The target was a Knr4/Smi1-like domain-containing protein from Kineococcus, possibly a single domain of it, and the binder was a nanobody.

Target sequence: MTPNSPVDRHHVVRAARRAPAAAPAARVPAPDPEADRVTRTVERLRAQWTRCGADIAAHLRPGVDEARLDAVERQLGLLMPRGARAWWRAVDGVDPVRTAYRTSAPTVGPGGWVPLTLDEAVRRASGRGPGLAAPPALLPLFARDEELIAVRLGSSRTVVELVVVSEDGEGYQHSWRVGLDELLGTWADAMLAAVHWLPDAHDWVTDPFALQALPRAELLD

Starting nanobody: EVQLVESGGGLVQPGGSLTLSCAASGSISNFYFMAWYRQAPGKKRELVAGIFVDGIPRYMDSVKGRFTISRDNAKNSVYLQMNSLRAEDTAVYYCTAEGGYGGSYDGSVYWGQGTLVTVSS

Backbone model:
Amino acid sequence: MTPNSPVDRHHVVRAARRAPAAAPAARVPAPDPEADRVTRTVERLRAQWTRCGADIAAHLRPGVDEARLDAVERQLGLLMPRGARAWWRAVDGVDPVRTAYRTSAPTVGPGGWVPLTLDEAVRRASGRGPGLAAPPALLPLFARDEELIAVRLGSSRTVVELVVVSEDGEGYQHSWRVGLDELLGTWADAMLAAVHWLPDAHDWVTDPFALQALPRAELLD
Amino acid sequence: EVQLVESGGGLVQPGGSLTLSCAASGSISNFYFMAWYRQAPGKKRELVAGIFVDGIPRYMDSVKGRFTISRDNAKNSVYLQMNSLRAEDTAVYYCTAEGGYGGSYDGSVYWGQGTLVTVSS
Repeated sequence: MTPNSPVDRHHVVRAARRAPAAAPAARVPAPDPEADRVTRTVERLRAQWTRCGADIAAHLRPGVDEARLDAVERQLGLLMPRGARAWWRAVDGVDPVRTAYRTSAPTVGPGGWVPLTLDEAVRRASGRGPGLAAPPALLPLFARDEELIAVRLGSSRTVVELVVVSEDGEGYQHSWRVGLDELLGTWADAMLAAVHWLPDAHDWVTDPFALQALPRAELLD
Repeated sequence: EVQLVESGGGLVQPGGSLTLSCAASGSISNFYFMAWYRQAPGKKRELVAGIFVDGIPRYMDSVKGRFTISRDNAKNSVYLQMNSLRAEDTAVYYCTAEGGYGGSYDGSVYWGQGTLVTVSS
């Protein structure tokens, strides 16, 4: 039941795509099937969260506009992959949930990940403020304890990586890499088969037998 | 606040049988899912068997046909009948409970302290 290791090709780095010095005039971009799949899969996830009444459904923040995304790219000096832009255009993280028993950030369900706001993602990518800082050229989308799921800036593909702080706190370890669309699809499939919302408990419960049987189960740890 | 207490472990010869019991006590009285995990020396903890509140059981392939899980919702207890035991079944067995309902709820997965099962000739 050990997850498969991600593809270990981090030592082969493509030249990063640089952000333009000034914001260009708005134009209709060329089709991007990967970004389109991200958009559709986010819509699938939102529908599933709404259908089961999960806390996250009522606490998703509205997506940011293109101007804000352009400004972030200028600030960071690297372009976001278009699938990552599609994600933040759809959703800008979550607001906290308050119940009689706890205050917590709602999670996506599978894996217990919390979607970050773009502002928080930028803070972590810049090494500022509290919380786990992202490694260079990575922009985090989700957080869990001392772990991040982050997208590589400057790449034409929207690939995300699981990033864990090394045991001594001086570096980072990378566990797996996957397309953002594939990760989100895997979560959506897990919610159908194995990860269920319990309304009375305000929490998720996992059937570990069903979870282990899913394709790409290593992404669901 | 919630305690899971396992019992029934011990030393048994290959081919023998044991029944493990786990009782949940405290402020939460119903759990949507209860399960048994086991951990042999030097190995990762692994899932063995689980059971939903409606009585539907689940088993890992390694124990199907030999182990039977059951629950008594009135006692908030789960049982693991282990038959045809083999040396590879030697492990510390842990009871878990999650998805609590009907009391002071905190959303946690609860774990017992474990009970040792040794299968040795």

The site centred on target residues 196 to 212, where hydrophobic Val205, Pro208 and Phe209 lay among acidic Asp203 and Asp207. It also took in the target loop from Arg102 to Thr107, along with Asp145. Numbering runs sequentially along each chain, without an antibody scheme. All structures and binding outcomes were computational estimates, and none was measured.

## Design 1: Gly107Tyr

Gly107Tyr, in the nanobody's CDR3, ranked worse than the start. It put a bulky ring in place of the most flexible residue, but neither version could be placed reliably on the target, so contacts offered no explanation. The start remained the working design.

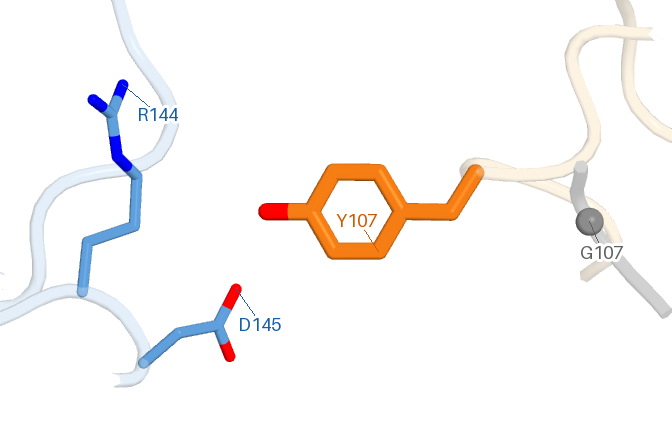
Gly107Tyr near target Arg144 and Asp145, with the old binder overlaid on the new pose, the old residue gray, the new orange and the target's blue. These views use one predicted model apiece and draw its polar contacts as dashes; the text goes by what most predictions agree on, which may be fewer bonds.

## Design 2: Tyr32Val

The CDR1 substitution Tyr32Val was predicted to weaken binding and was dropped. Valine lacks tyrosine's reach and aromatic face, though with both poses uncertain, no particular lost contact could be blamed.

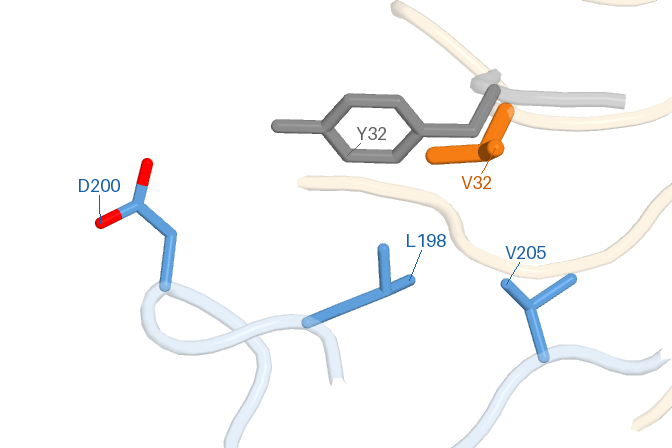
Tyr32Val with target Leu198, Asp200 and Val205.

## Design 3: Arg58His and Ser104Thr

Together, Arg58His in CDR2 and Ser104Thr in CDR3 ranked worse than the start. One largely removed a positive charge and the other added a methyl group. There was no dependable pose to interpret, and neither was kept.

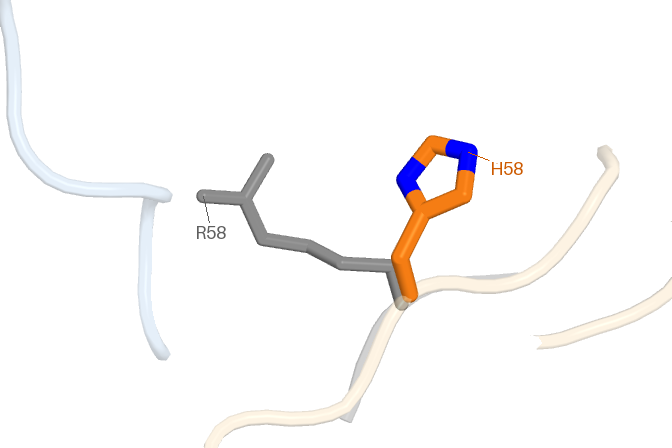
Arg58His, with the old binder overlaid on the new pose and no target residue close enough to draw.

## Design 4: Tyr32Leu

Tyr32Leu was predicted to impair binding, so the start stood. The pose was again unresolved. Since both valine and leucine fell short, this CDR1 position may have needed tyrosine's ring or hydroxyl beyond simple hydrophobicity.

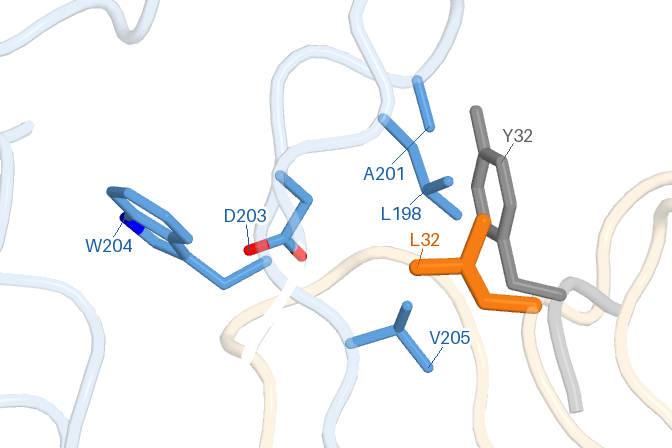
Tyr32Leu near target Leu198, Trp204 and Val205, with the old binder overlaid on the new pose.

## Design 5: Phe33Arg

Phe33Arg, also in CDR1, was predicted to be harmful and was set aside. A charged side chain is costly to bury where a hydrophobic ring once sat, but the models were too uncertain to show whether that happened here.

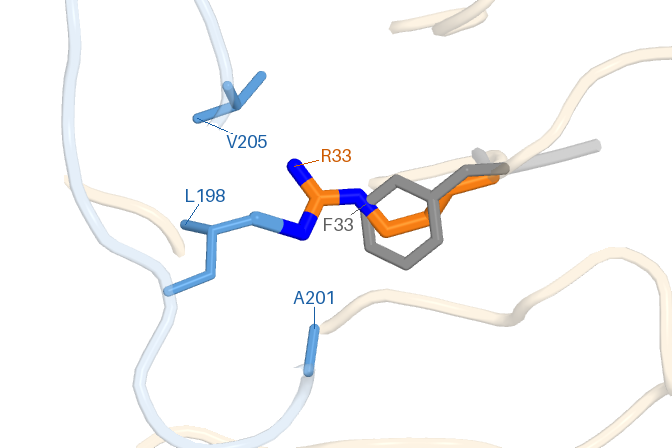
Phe33Arg near target Leu198, Ala201 and Val205, with the old binder overlaid on the new pose.

## Design 6: Tyr101Ser, Tyr105Arg and Ser108Arg

The CDR3 substitutions Tyr101Ser, Tyr105Arg and Ser108Arg ranked far better than the start and gave the new working design. A credible pose now emerged. Binder Ser101 made no stable contact, Arg105 grazed target Tyr101, Arg102, His202 and Asp203, and binder Arg108 brushed that same aspartate.

Added positive charge may have suited the acidic site, or shedding two rings may have let the loop settle. Such light contacts did not explain so large a gain, and no single substitution could be credited.

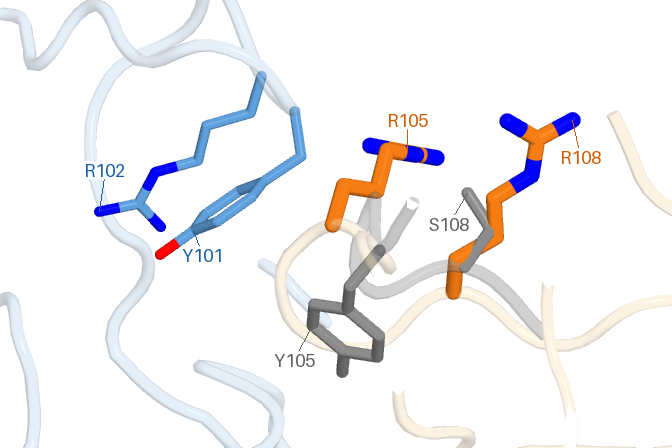
Tyr105Arg and Ser108Arg with target Tyr101 and Arg102, the old binder overlaid on the new pose.

## Design 7: Phe33Leu

Phe33Leu was predicted to strengthen binding greatly and was carried forward. The phenylalanine had rested against target Pro208 and Phe209. Leucine kept only Pro208, while binder Phe52 in CDR2 gained contact with target Phe209.

The smaller hydrophobic side chain plausibly made room for those rings to meet. The gain came even though binder Tyr32 lost target Leu198 and binder Arg58 lost its salt bridge to target Asp207.

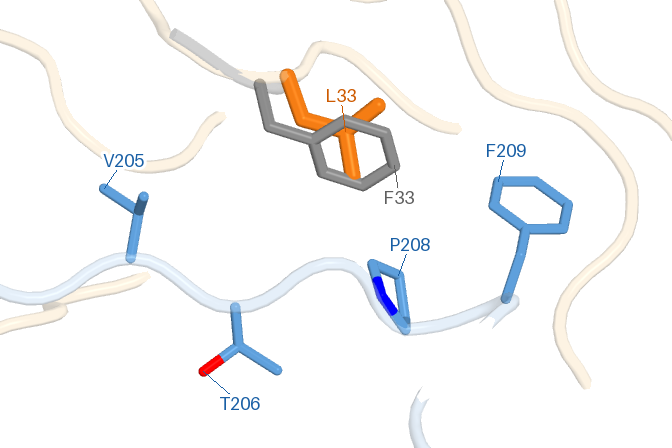
Phe33Leu with target Val205, Thr206, Pro208 and Phe209.

## Design 8: Tyr32Asp and Glu98Arg

Pairing Tyr32Asp with Glu98Arg in CDR3 ranked far worse than the working design, which was retained. Both original side chains had lain against target Val205, and neither replacement did, although Arg98 preserved a hydrogen bond to the target Thr206 backbone. The pose shifted, and binder Gly107 lost its backbone hydrogen bond to target Asp203. Uncovering the hydrophobic valine was a likely cost.

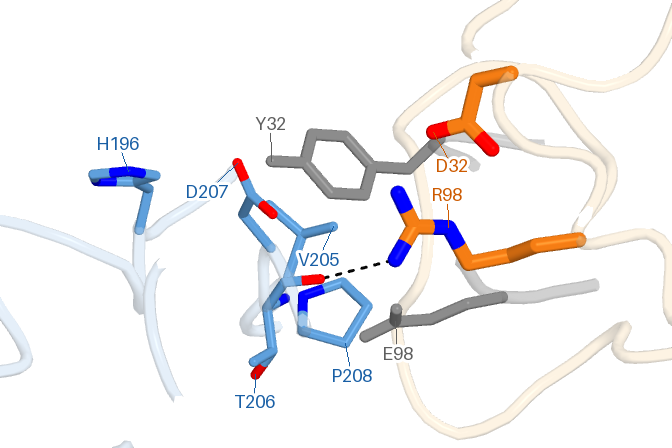
Glu98Arg and Tyr32Asp with target His196 and Val205 through Pro208.

## Design 9: Ser101Tyr and Asp106Ser

Ser101Tyr with Asp106Ser was predicted to be harmless, ranking about level, and was not adopted. Binder position 101 made no lasting contact as either residue. Binder Asp106 had formed a salt bridge with target Arg102 while sitting near the like charge of target Asp203, which serine only skimmed. Losing an attraction and a repulsion together may have cancelled out.

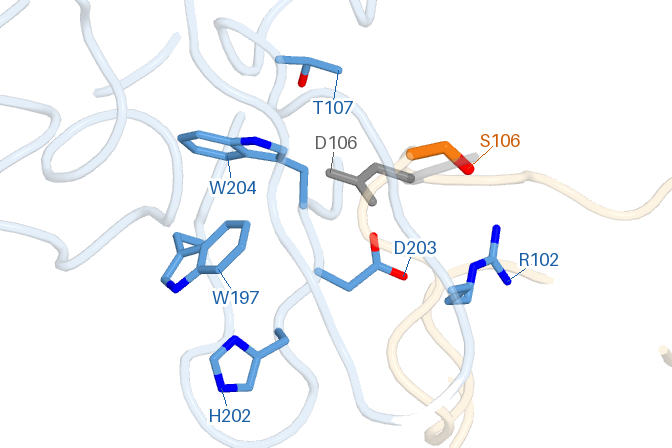
Asp106Ser among target Arg102, Thr107, Asp203 and Trp204.

## Design 10: Leu33Tyr, Arg58Tyr and Gly107Lys

Combining Leu33Tyr, Arg58Tyr and Gly107Lys was predicted to weaken binding sharply, and all were discarded. In the working design, Leu33 met target Pro208, Arg58 lay against target Phe209, and the Gly107 backbone hydrogen-bonded to target Asp203. The variant could not be placed reliably. Extra bulk at 33 or 107 may have crowded the interface, but the effects were inseparable.

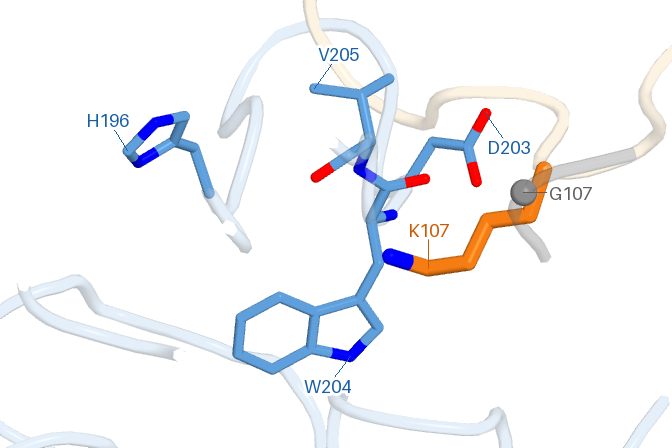
Gly107Lys overlaid on the earlier pose, with target His196, Asp203, Trp204 and Val205.

## Design 11: Leu33Asn, Arg58Met and Glu98Leu

The design carrying Leu33Asn, Arg58Met and Glu98Leu ranked far worse and was dropped. Its pose was uncertain, leaving only the old contacts as a guide. Asparagine put a polar group where leucine had covered target Pro208, and methionine altered a partner of target Phe209. A leucine side chain at 98 could not hydrogen-bond to the target Thr206 backbone. Any of these might have contributed.

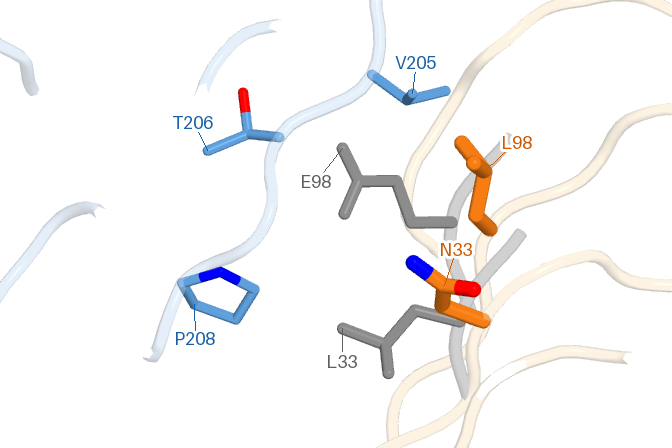
Glu98Leu and Leu33Asn overlaid on the earlier pose, with target Val205, Thr206 and Pro208.

## Design 12: Gly50Leu, Phe52Val and Arg58Tyr

In CDR2, Gly50Leu, Phe52Val and Arg58Tyr were together predicted to be very harmful, leaving the working design unchanged. All three original residues had bordered target Phe209, the glycine only lightly, and binder Phe52 had also leaned on target Asp207. No trustworthy pose remained. Redistributing bulk probably spoiled the fit around the target's ring.

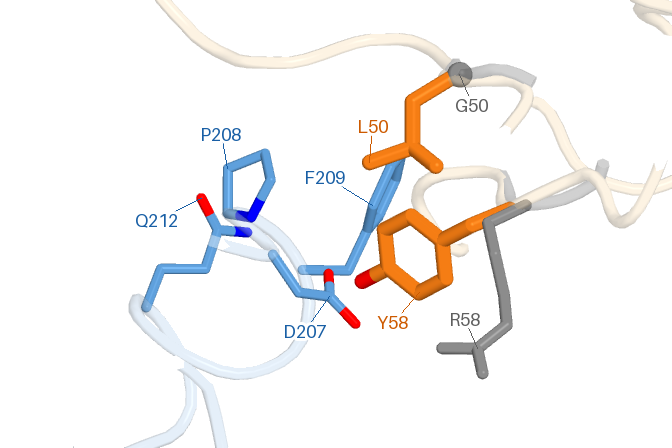
Arg58Tyr and Gly50Leu overlaid on the earlier pose, with target Asp207, Pro208, Phe209 and Gln212.

## Design 13: Gly50Gln and Arg105Lys

Gly50Gln with Arg105Lys ranked worse and was not kept. Where glycine had scarcely reached target Phe209, glutamine pressed against it and hydrogen-bonded to its backbone and to target Asp207. Binder Lys105 made a backbone hydrogen bond to target Asp203, whereas arginine had held no stable contact, and binder Tyr32 regained target Leu198.

However, binder Phe52 parted from target Phe209. That aromatic pairing may have been worth more than the added contacts, consistent with design 7.

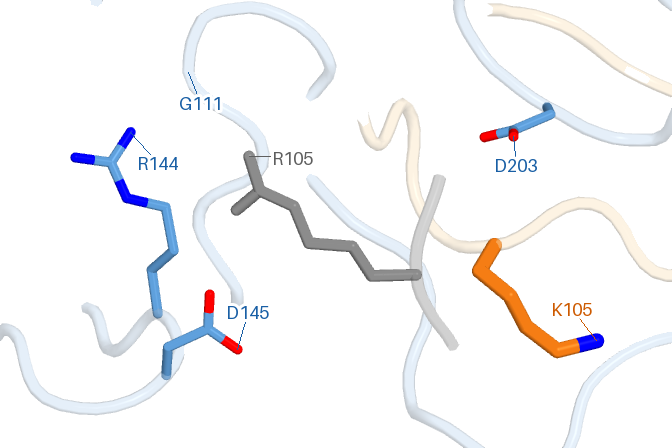
Arg105Lys with target Gly111, Arg144, Asp145 and Asp203.

## Design 14: Glu98Gln and Arg108Ser

Glu98Gln and Arg108Ser were jointly predicted to improve binding and entered the working design. Glutamine retained the contact with target Val205 and the hydrogen bond to the Thr206 backbone, though it no longer nestled against that threonine. Binder Ser108 lightly touched target Asp203, where arginine had lacked a steady partner.

Elsewhere in CDR3, the Gly103 backbone gained a hydrogen bond to target Arg102, and binder Ser104 paired backbone to backbone with target Thr103 and Ser104. Removing the two charges may have helped the loops align, though neither substitution was tested alone.

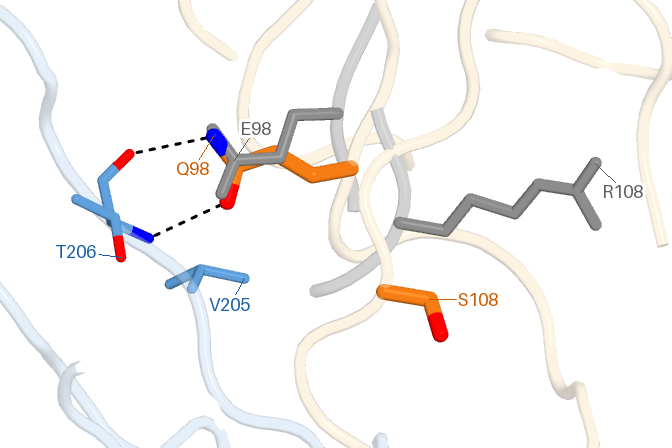
Glu98Gln and Arg108Ser with target Val205 and Thr206.

## Design 15: Gly102Glu and Gly103Trp

Gly102Glu plus Gly103Trp was predicted to impair binding, so both glycines stayed. Binder Gly102 had grazed target Arg102 and Gly103 had hydrogen-bonded to it, but neither replacement held a contact. Binder Ser104 lost its backbone bonds to target Thr103 and Ser104, bonding to target Asp203 instead. The loop pairing probably relied on the small size or flexibility of at least one glycine.

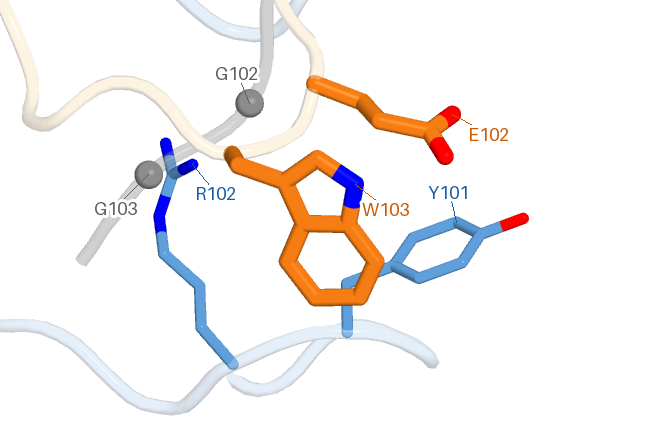
Gly103Trp and Gly102Glu with target Tyr101 and Arg102.

## Design 16: Gly99Glu

Gly99Glu, in CDR3, ranked worse and was not adopted. Glycine had sat just within reach of target Leu198, Ala201, Asp203 and Val205, while glutamate brushed only Val205. The pose moved, bringing binder Tyr32 against target Thr206 but breaking the backbone bonds from binder Gly103 and Ser104 to target residues 102 to 104. A larger, acidic residue near target Asp203 may have displaced the loop.

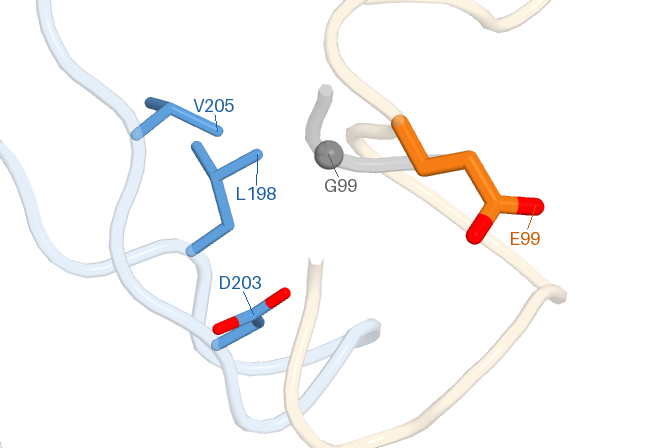
Gly99Glu with target Leu198, Asp203 and Val205.

## The final design

Design 14 was the best overall and ranked far better than the start, with a confidently predicted interface. Its net substitutions were Phe33Leu, Glu98Gln, Tyr101Ser and Tyr105Arg, position 108 having returned to serine.

Final nanobody: EVQLVESGGGLVQPGGSLTLSCAASGSISNFYLMAWYRQAPGKKRELVAGIFVDGIPRYMDSVKGRFTISRDNAKNSVYLQMNSLRAEDTAVYYCTAQGGSGGSRDGSVYWGQGTLVTVSS

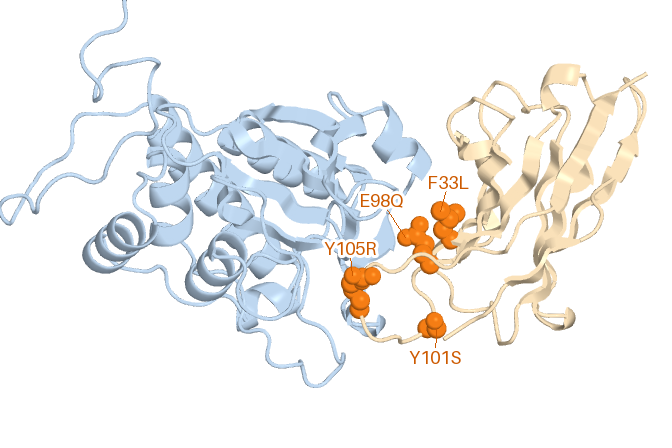
The whole final complex, with the target pale blue, the binder pale orange and side chains that differ from the start as orange spheres.

The predictions favored a close hydrophobic fit around target Pro208 and Phe209, supplied by binder Leu33, Phe52, the long side chain of Arg58, and framework Leu47 and Met60. The clearest preference was for a medium-sized hydrophobic residue at 33. Target Val205 was best served by tyrosine at binder position 32 and a polar side chain at 98 that also bonded to the target Thr206 backbone, as glutamine did.

Further along CDR3, they favored backbone hydrogen bonds from binder Gly103, Ser104 and Gly107. In the final model, binder Arg105 also formed a salt bridge with target Asp145, and binder Asp106 hydrogen-bonded to target Thr107 and lay against Trp204, although neither side chain's contribution was isolated.

The predictions argued against aliphatic replacements for binder Tyr32, arginine at 33, and enlarging the glycines at 99 and 107. The same appeared true of glycines 50, 102 and 103, which were changed only in combinations. Extra contacts were not favored when they came at the cost of the aromatic contact with target Phe209 or the backbone pairing with the target loop.